Biochemist: The target is a class I SAM-dependent methyltransferase from the DPANN group, possibly just one domain: MTYYDEIADGYDDLHKEEQEKKLVLIKKLISPSKNDLLLDVGCGSGISTRFWDCDRVGIDPSQKLIEIAIDKDGKGRYLVGSAESMPFKNCEFDFVISVSAIHNFKDYVKGLQEMHRVGKGTFVFSVLKKSAKFSQIMQAIMMNFPVQRIIKQEKDVVFLATATLSKTKFPELSK

The starting binder is a nanobody, numbered sequentially: QVQLVESGGGLVQPGRSLRLSCAASGYILGDDYSAWYRQAPGKQRELVASILENIYKTYADSVKGRFTISRDNGKNTVYLQMNSLKPEDTAVYYCNVDVNEYWGQGTQVTVSS

Predicted starting complex, target first:
């Protein structure tokens, strides 16, 4: 058991600081309630999943990373699976996020289509700028999702897509 | 006060070219998001092209290969070069900066024989 515990701790330590910077930014964009259901696609070891105090689900193709996520987060639900064919219903999740993972999808167009299918209409994508696929991934996001915010971050560009918000509508502020 | 002023629209025959310009004042375009949208009568406004950090560009499928977005930060201006124009490109073209935040008043493009 110490071998897997040592690997799990070392993996989380290597990724924790980078992920936390992105998650602090994302927390300014979305605020899931405890009863909301959140899906984290490409969740890895679950840092970006267990960050949220809500009903949370993570999916990743790596069995080893999912085992780490389960060990670290007894309250989350984690599945081994691919973004391109997810075992979820249409419009199941109040929030769908993917943090620095889309560039690793086998077929990011199909993965984005699946995220669109399973979400109720609020999405956050954090996409690595140095990926050779960044421009194509941005193209797919901008053409297929109702993007409302684009936030530049040191390594990523963060996209907030939601069908329910308009930046020209601030009735509480205009009063 | 932020102002976006579009220019370069007009009436042209199919197959011709136009270059749209959007000059910004009161806002420095820099590396931020800029885009061109269009709206035909009775249709919803649609994204035509966008640019981020002067290198990340997106295009609607209907214009890919024909239109090119660019930005000149020295003139604080974003451009849309529109080649091989088709009647279905007829619309009011709007400049947008900071995703949905600032909009120009639009410039009409009409492609008709």
């Amino acid at each position: 058991m110490t071998y897997y515990d040592e690997i799990a701790d070392g993996y989380d330590d290597l990724h924790k600081e980078e992920q936390e910077k992105k998650l602090v930014l994302i927390k300014k964009l979305i605020s899931p309630s405890k009863n909301d259901l959140l899906l984290d696609v490409g969740c890895g070891s679950g840092i970006s999943t267990r960050f949220w105090d809500c009903d949370r689900v993570g999916i990743d193709p790596s069995q080893k990373l999912i085992e780490i996520a389960i060990d670290k987060d007894g309250k989350g639900r984690y599945l081994v699976g691919s973004a391109e064919s997810m075992p979820f219903k249409n419009c199941e999740f109040d929030f769908v996020i993917s943090v620095s993972a889309i560039h690793n999808f086998k077929d990011y167009v199909k993965g984005l289509q699946e995220m669109h299918r399973v979400g109720k209409g609020t999405f956050v994508f954090s996409v690595l700028k140095k990926s050779a696929k960044f421009s194509q991934i941005m193209q797919a996001i901008m053409m297929n999702f109702p993007v409302q915010r684009i936030i530049k971050q040191e390594k990523d560009v963060v996209f907030l897509a939601t069908a329910t918000l308009s930046k020209t509508k601030f009735p509480e502020l205009s009063k | 006060q932020v102002q976006l002023v579009e220019s370069g629209g007009g009436l042209v025959q199919p197959g011709r070219s136009l270059r749209l310009s959007c000059a910004a004042s009161g806002y420095i375009l820099g590396d931020d998001y800029s885009a061109w949208y269009r709206q035909a009568p009775g249709k919803q406004r649609e994204l035509v092209a966008s640019i981020l950090e002067n290198i990340y560009k997106t295009y609607a499928d209907s214009v890919k290969g024909r239109f090119t977005i660019s930005r000149d930060n020295g003139k604080n201006t974003v451009y849309l070069q529109m080649n091989s124009l088709k009647p279905e490109d007829t619309a009011v073209y709007y400049c947008n900066v900071d995703v949905n935040e600032y909009w120009g008043q639009g410039t009409q493009v009409t492609v008709s024989s």

Where does it sit?

Structural biologist: Across a target helix bearing Phe134, Met138 and Met142, and a neighbouring strand running from Val147 to Lys152. It is a greasy patch edged with lysines. Every structure and outcome here is computed, with effects drawn from comparing predictions rather than from measurement.

Biochemist: Do p.Asp32Gln and p.Glu101Asp in the binder weaken or strengthen predicted binding?

Structural biologist: They weaken it, so the starting design remains the incumbent. Neutral Gln32 gives up CDR1's salt bridge to target Lys152. In CDR3, Asp101 trades target Lys167 for Arg149 and Lys169. Either change could be responsible.

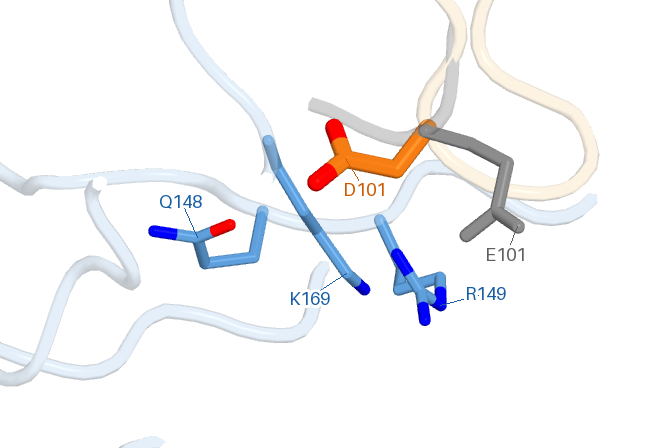
p.Glu101Asp near target Gln148, Arg149 and Lys169, with the old side chain gray and superimposed, the new one orange and target residues blue. The close-ups each come from a single predicted structure, whose polar contacts are dashed; the text goes by what most predictions agree on, which may be fewer bonds.

Biochemist: Can you tell me whether p.Asp32Arg, p.Leu52Phe and p.Asn100Asp improve modelled affinity?

Structural biologist: No, modelled affinity drops sharply. Arg32 loses the bridge to target Lys152, plausibly through like-charge repulsion. CDR2's Phe52 adds target Ile150 to its contacts, and CDR3's Asp100 still hydrogen-bonds to target Gln148, but their separate effects are unknown.

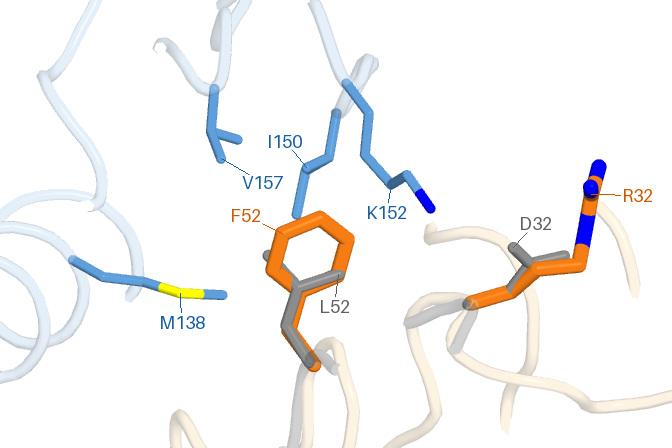
p.Leu52Phe and p.Asp32Arg with target Met138, Ile150, Lys152 and Val157.

Biochemist: I'm curious whether p.Tyr33Phe is expected to hold the target more firmly.

Structural biologist: Yes, more firmly in the prediction, and this becomes the incumbent. The CDR1 ring still rests against target Met142 and Ile150 and now reaches Met138. Shedding the polar hydroxyl probably suits these oily neighbours.

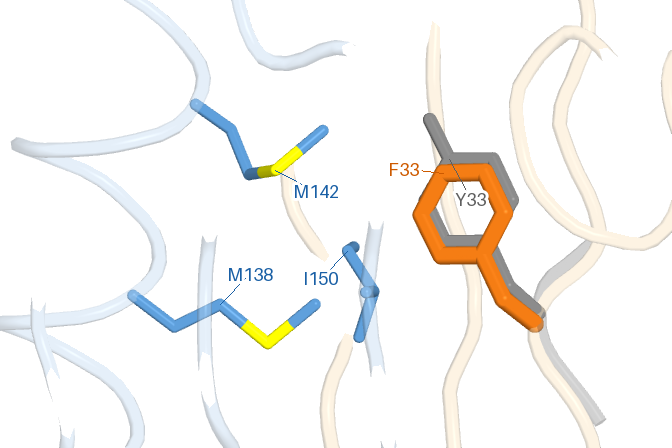
p.Tyr33Phe with target Met138, Met142 and Ile150.

Biochemist: Does p.Tyr56Phe weaken or strengthen computed binding?

Structural biologist: Neither; computed binding is steady, and the incumbent stays. Both rings lie against target Phe134 from CDR2, so this hydroxyl seems to matter little.

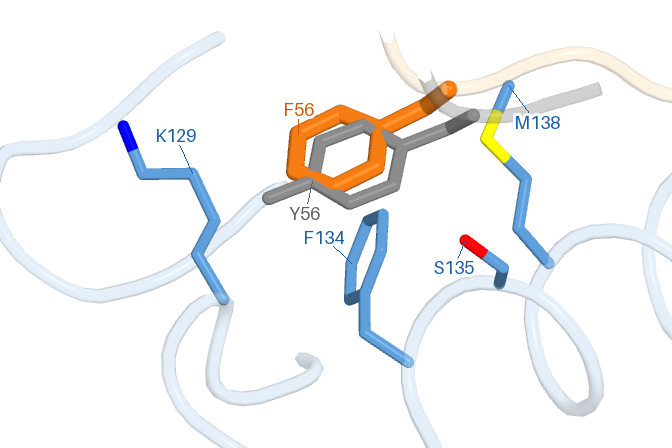
p.Tyr56Phe with target Lys129, Phe134, Ser135 and Met138.

Biochemist: Does predicted affinity improve with p.Ser50Asp, p.Tyr56Phe and p.Asn100Val?

Structural biologist: No, it drops. Val100 touches target Gln148 but cannot keep the side-chain hydrogen bond, while Asp50 puts a CDR2 charge near target Met138 and Met142. Phe56 adds contact with target Lys129 and was neutral alone, so I suspect the other two.

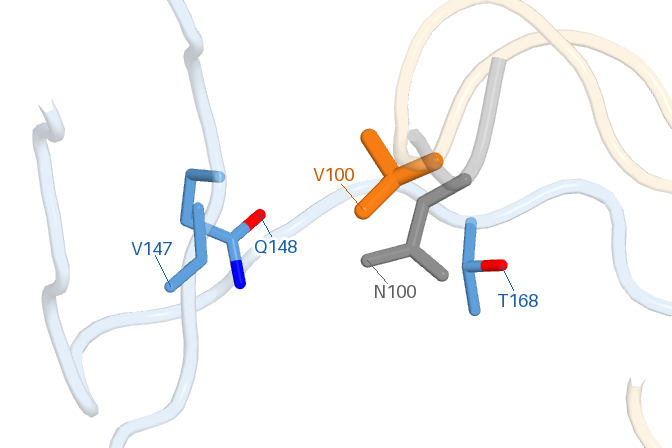
p.Asn100Val with target Val147, Gln148 and Thr168, the old binder overlaid on the new pose.

Biochemist: Do p.Asp31Leu, p.Leu52Arg and p.Tyr59Met give a firmer modelled grip than the incumbent's?

Structural biologist: No, far less firm, with no reliable pose predicted. In the incumbent, CDR1's Asp31 pairs with target Lys152, Leu52 nestles against target Met138, Lys152 and Val157, and CDR2's Tyr59 hydrogen-bonds through backbone to target Gln139. Removing an acid and adding a base near that lysine may be costly.

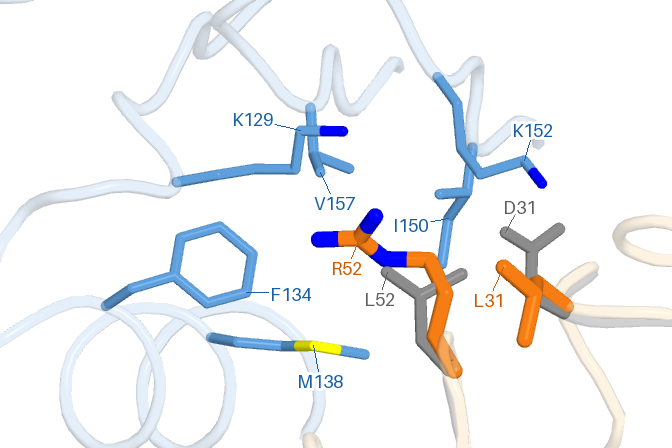
p.Leu52Arg and p.Asp31Leu placed on the earlier pose, with target Met138, Ile150, Lys152 and Val157.

Biochemist: Do p.Glu53Asp and p.Glu101Lys weaken or strengthen expected binding?

Structural biologist: They strengthen it, giving a new incumbent. CDR2's Glu53 formed a salt bridge with target Lys129 and merely leaned on Lys152; the shorter Asp53 pairs with both. Position 101 makes no lasting contact in either design. That suggests Asp53 matters more, though neither substitution is isolated.

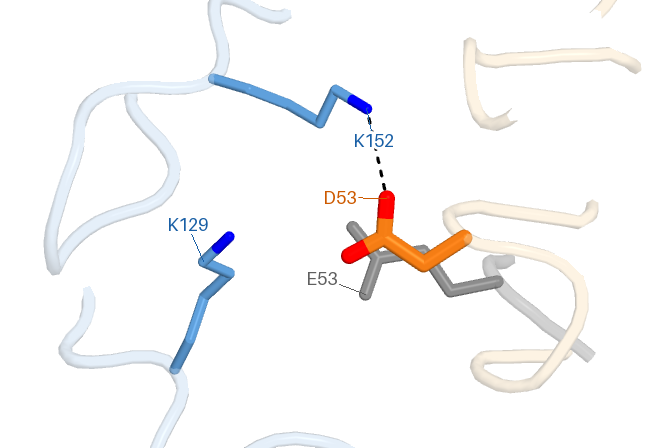
p.Glu53Asp with target Lys129 and Lys152.

Biochemist: Can you say whether p.Ile55Asp, p.Tyr56Phe and p.Tyr59Pro in CDR2 improve computed affinity?

Structural biologist: Yes, computed affinity improves, and all three enter the incumbent. Ile55 had no stable partner, whereas Asp55 forms a salt bridge with target Lys152. Phe56 extends from target Phe134 to Lys129, Lys152 and Val157, and position 59's backbone hydrogen bond moves from target Gln139 to Ser135.

The whole binder shifts, too: framework Leu47 takes up a backbone bond to target Gln139, and Leu52 leaves target Met138 and Val157. The credit belongs to the combination.

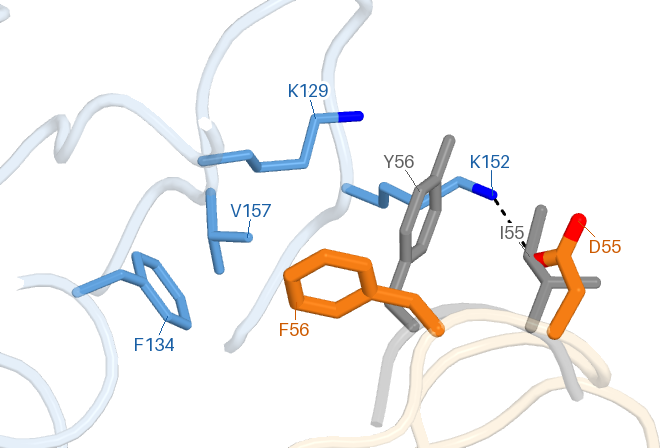
p.Tyr56Phe and p.Ile55Asp with target Lys129, Phe134, Lys152 and Val157, the old binder overlaid on the new pose.

Biochemist: I wonder whether p.Phe33Leu, p.Leu52Phe and p.Asn100Leu leave the target more firmly held in the model.

Structural biologist: No, much less firmly, and the modelled pose is uncertain. They alter Phe33's fit against the target methionines, Leu52's against target Ile150, Ile151 and Lys152, and Asn100's hydrogen bond, which now goes to the backbone of target Val147. The blame cannot be divided.

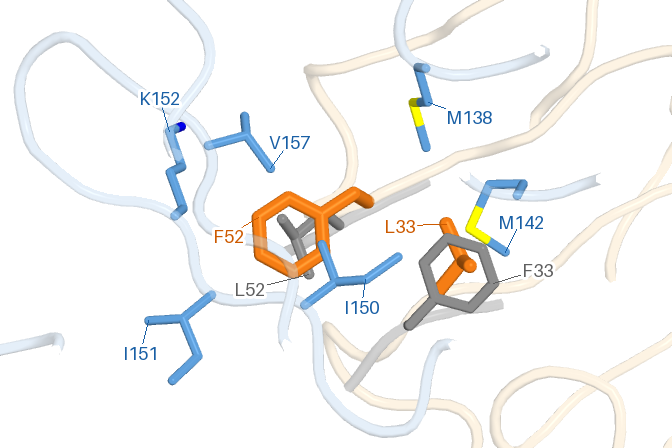
p.Leu52Phe and p.Phe33Leu with target Met138, Met142, Ile150 and Lys152.

Biochemist: Does p.Asp53Ile weaken or strengthen predicted binding?

Structural biologist: It weakens it greatly, leaving no trustworthy pose. Asp53 lies against target Lys152 and pairs with its charge. Isoleucine offers only hydrocarbon, so the salt bridge looks important.

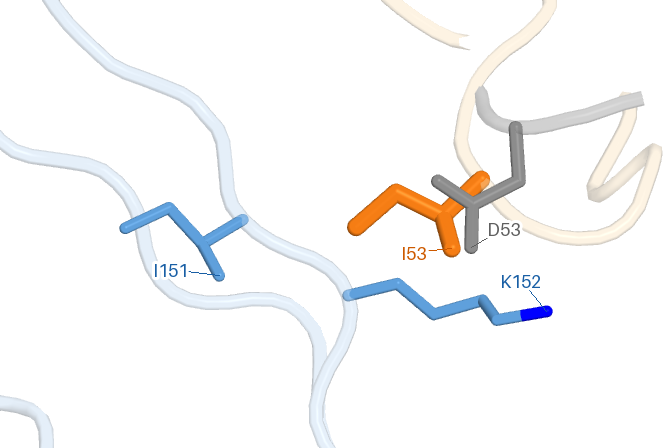
p.Asp53Ile placed on the earlier pose, with target Ile151 and Lys152.

Biochemist: Is modelled affinity improved by p.Leu52Phe alone?

Structural biologist: No, it drops. The ring exchanges target Ile151 for Val157. Elsewhere, Phe33 loses target Met138, and Pro59 its bond to target Ser135. The extra bulk may nudge the binder off the helix.

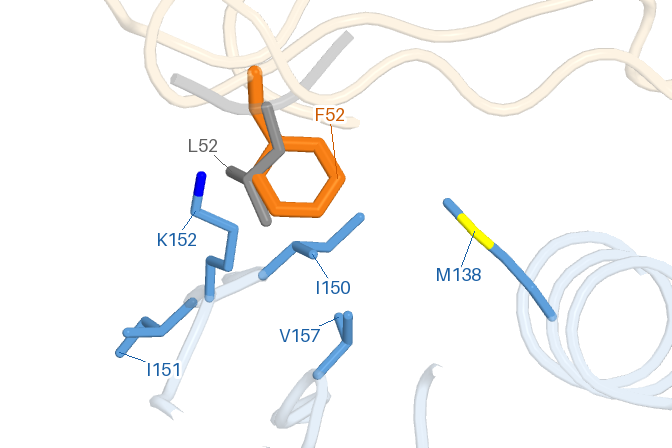
p.Leu52Phe with target Ile150, Ile151, Lys152 and Val157.

Biochemist: Are p.Pro59Gln and p.Val99Ile expected to hold the target more firmly?

Structural biologist: No, the predicted hold is much looser. Gln59 only grazes target Ser135, losing the hydrogen bond, and CDR3's larger Ile99 swaps target Arg149 for Met142. Asp55's bridge to target Lys152 and Phe33's contact with target Met138 also go, suggesting a disturbance across the interface.

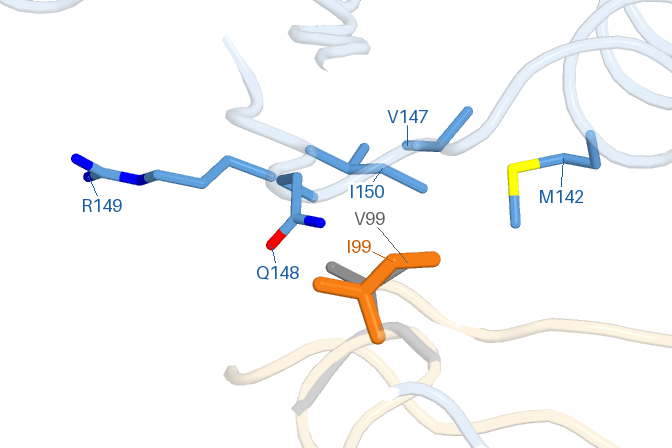
p.Val99Ile with target Met142, Val147, Gln148, Arg149 and Ile150.

Biochemist: Does p.Val99Leu weaken or strengthen computed binding?

Structural biologist: It weakens it markedly. Leucine touches the same target stretch as valine, Val147 through Ile150, but neighbouring Asn100 loses its hydrogen bond to target Val147. A longer side chain may displace the loop, though the contacts hardly explain so large a fall.

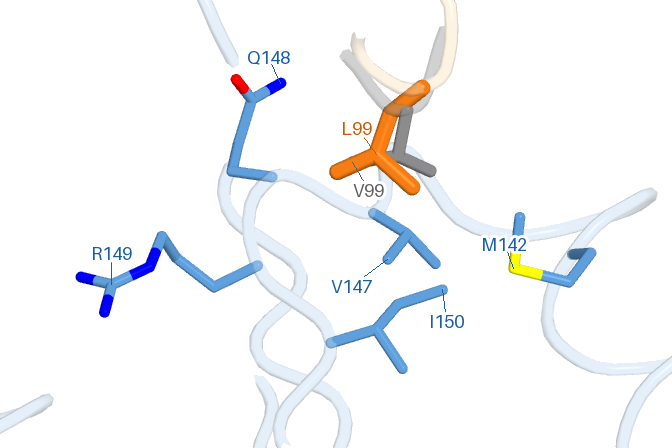
p.Val99Leu with target Val147, Gln148, Arg149 and Ile150.

Biochemist: Can you tell me whether p.Leu52Pro and p.Asn100Ile improve predicted affinity?

Structural biologist: No, it falls steeply, and no convincing pose emerges. Proline could bend CDR2 where Leu52 meets the target strand, and Ile100 has no amide to bond with target Val147. Either might be enough.

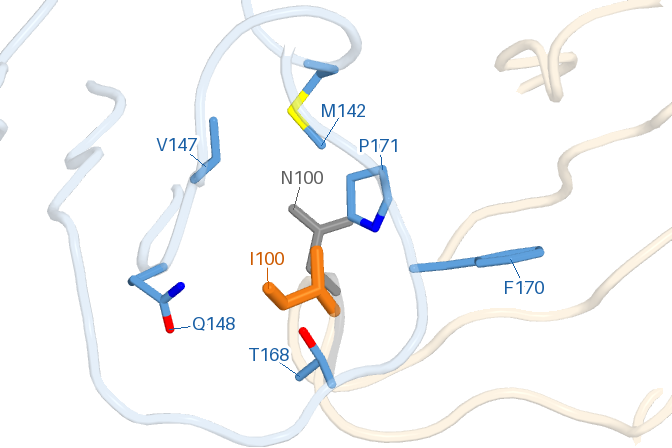
p.Asn100Ile placed on the earlier pose, with target Val147, Gln148, Phe170 and Pro171.

Biochemist: I'm curious whether p.Ser50Arg makes the modelled hold firmer.

Structural biologist: No, far less firm, and the model cannot place the binder reliably. Ser50 only brushes target Met138. A long, charged arginine probably fits poorly beside that nonpolar surface.

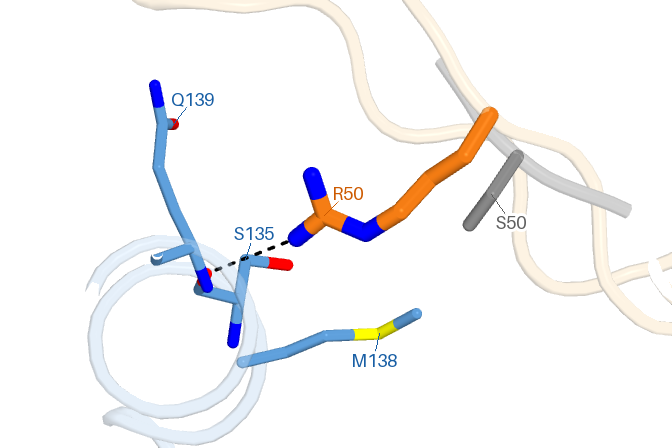
p.Ser50Arg with target Ser135, Met138 and Gln139.

Biochemist: Does p.Phe33Tyr weaken or strengthen expected binding?

Structural biologist: It weakens it. The ring keeps target Ile150 but loses Met138 and Met142, while Leu52 slips from target Lys152 to Val157. In this pose too, the hydroxyl appears unwelcome.

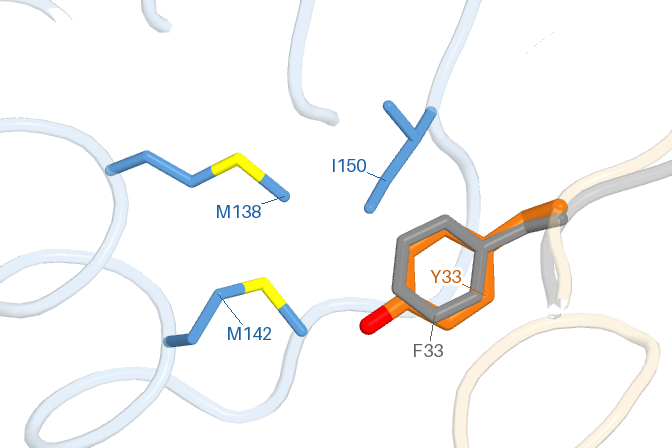
p.Phe33Tyr with target Met138, Met142 and Ile150.

Biochemist: Does computed affinity improve with p.Leu52Trp and p.Asp53Phe?

Structural biologist: No, it drops sharply, with no dependable pose. Tryptophan may crowd Leu52's place against target Ile150 and Ile151, and Phe53 cannot pair with target Lys152. Both readings agree with the single substitutions at these positions.

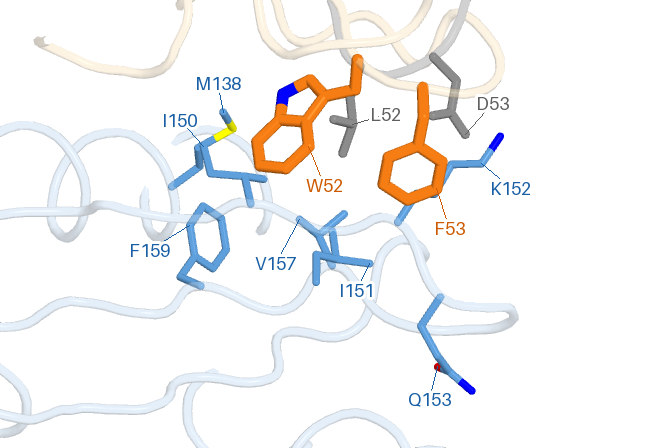
p.Leu52Trp and p.Asp53Phe placed on the earlier pose, with target Ile150, Ile151, Lys152 and Val157.

Biochemist: Is p.Asn100Asp predicted to grip more firmly than the incumbent?

Structural biologist: No, less firmly in the prediction. Asp100 loses both the bond to target Val147 and the contact with Pro171; the pose moves, and Val99 leaves target Arg149. Asparagine can donate a hydrogen bond to a backbone carbonyl and aspartate cannot, which is the likely explanation.

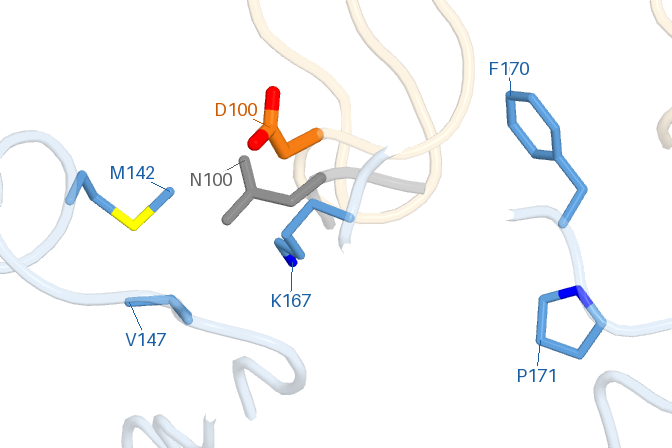
p.Asn100Asp with target Met142, Val147, Phe170 and Pro171.

Biochemist: Which design comes out best overall?

Structural biologist: The incumbent carrying p.Tyr33Phe, p.Glu53Asp, p.Ile55Asp, p.Tyr56Phe, p.Tyr59Pro and p.Glu101Lys. It is predicted to bind far better than the start, with a confidently modelled interface.

Its sequence is: QVQLVESGGGLVQPGRSLRLSCAASGYILGDDFSAWYRQAPGKQRELVASILDNDFKTPADSVKGRFTISRDNGKNTVYLQMNSLKPEDTAVYYCNVDVNKYWGQGTQVTVSS

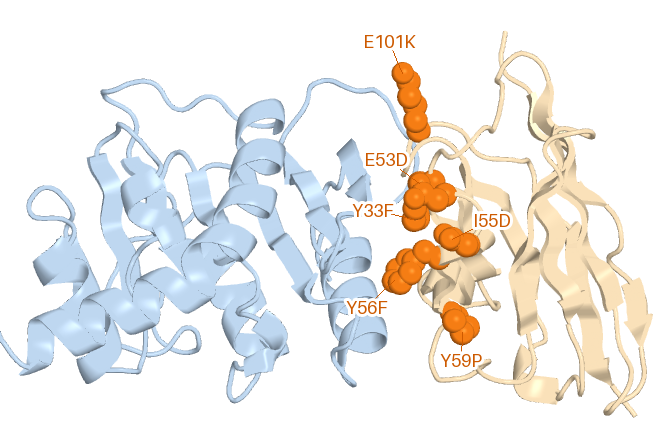
The final complex, with the target pale blue, the binder pale orange and side chains that differ from the start as orange spheres.

Biochemist: So what does this target want from a binder?

Structural biologist: The predictions favor a hydroxyl-free phenylalanine at binder position 33, against target Met138, Met142 and Ile150, and acids at 53 and 55 around target Lys152. Along the target strand, they prefer modest hydrophobic side chains, Leu52 and Val99, with Asn100's amide bonding to the backbone of target Val147.

Phe56 on target Phe134 and Pro59 beside target Ser135 are supported only as a set with Asp55. The framework also makes contacts, untested by substitution: Leu47 and Asp61 on the target helix, and Arg45 and Trp103 on target Phe170.

The predictions argue against extra bulk at binder positions 52 and 99, arginine at 50, a hydroxyl at 33, and giving up the charge at 53 or the amide at 100.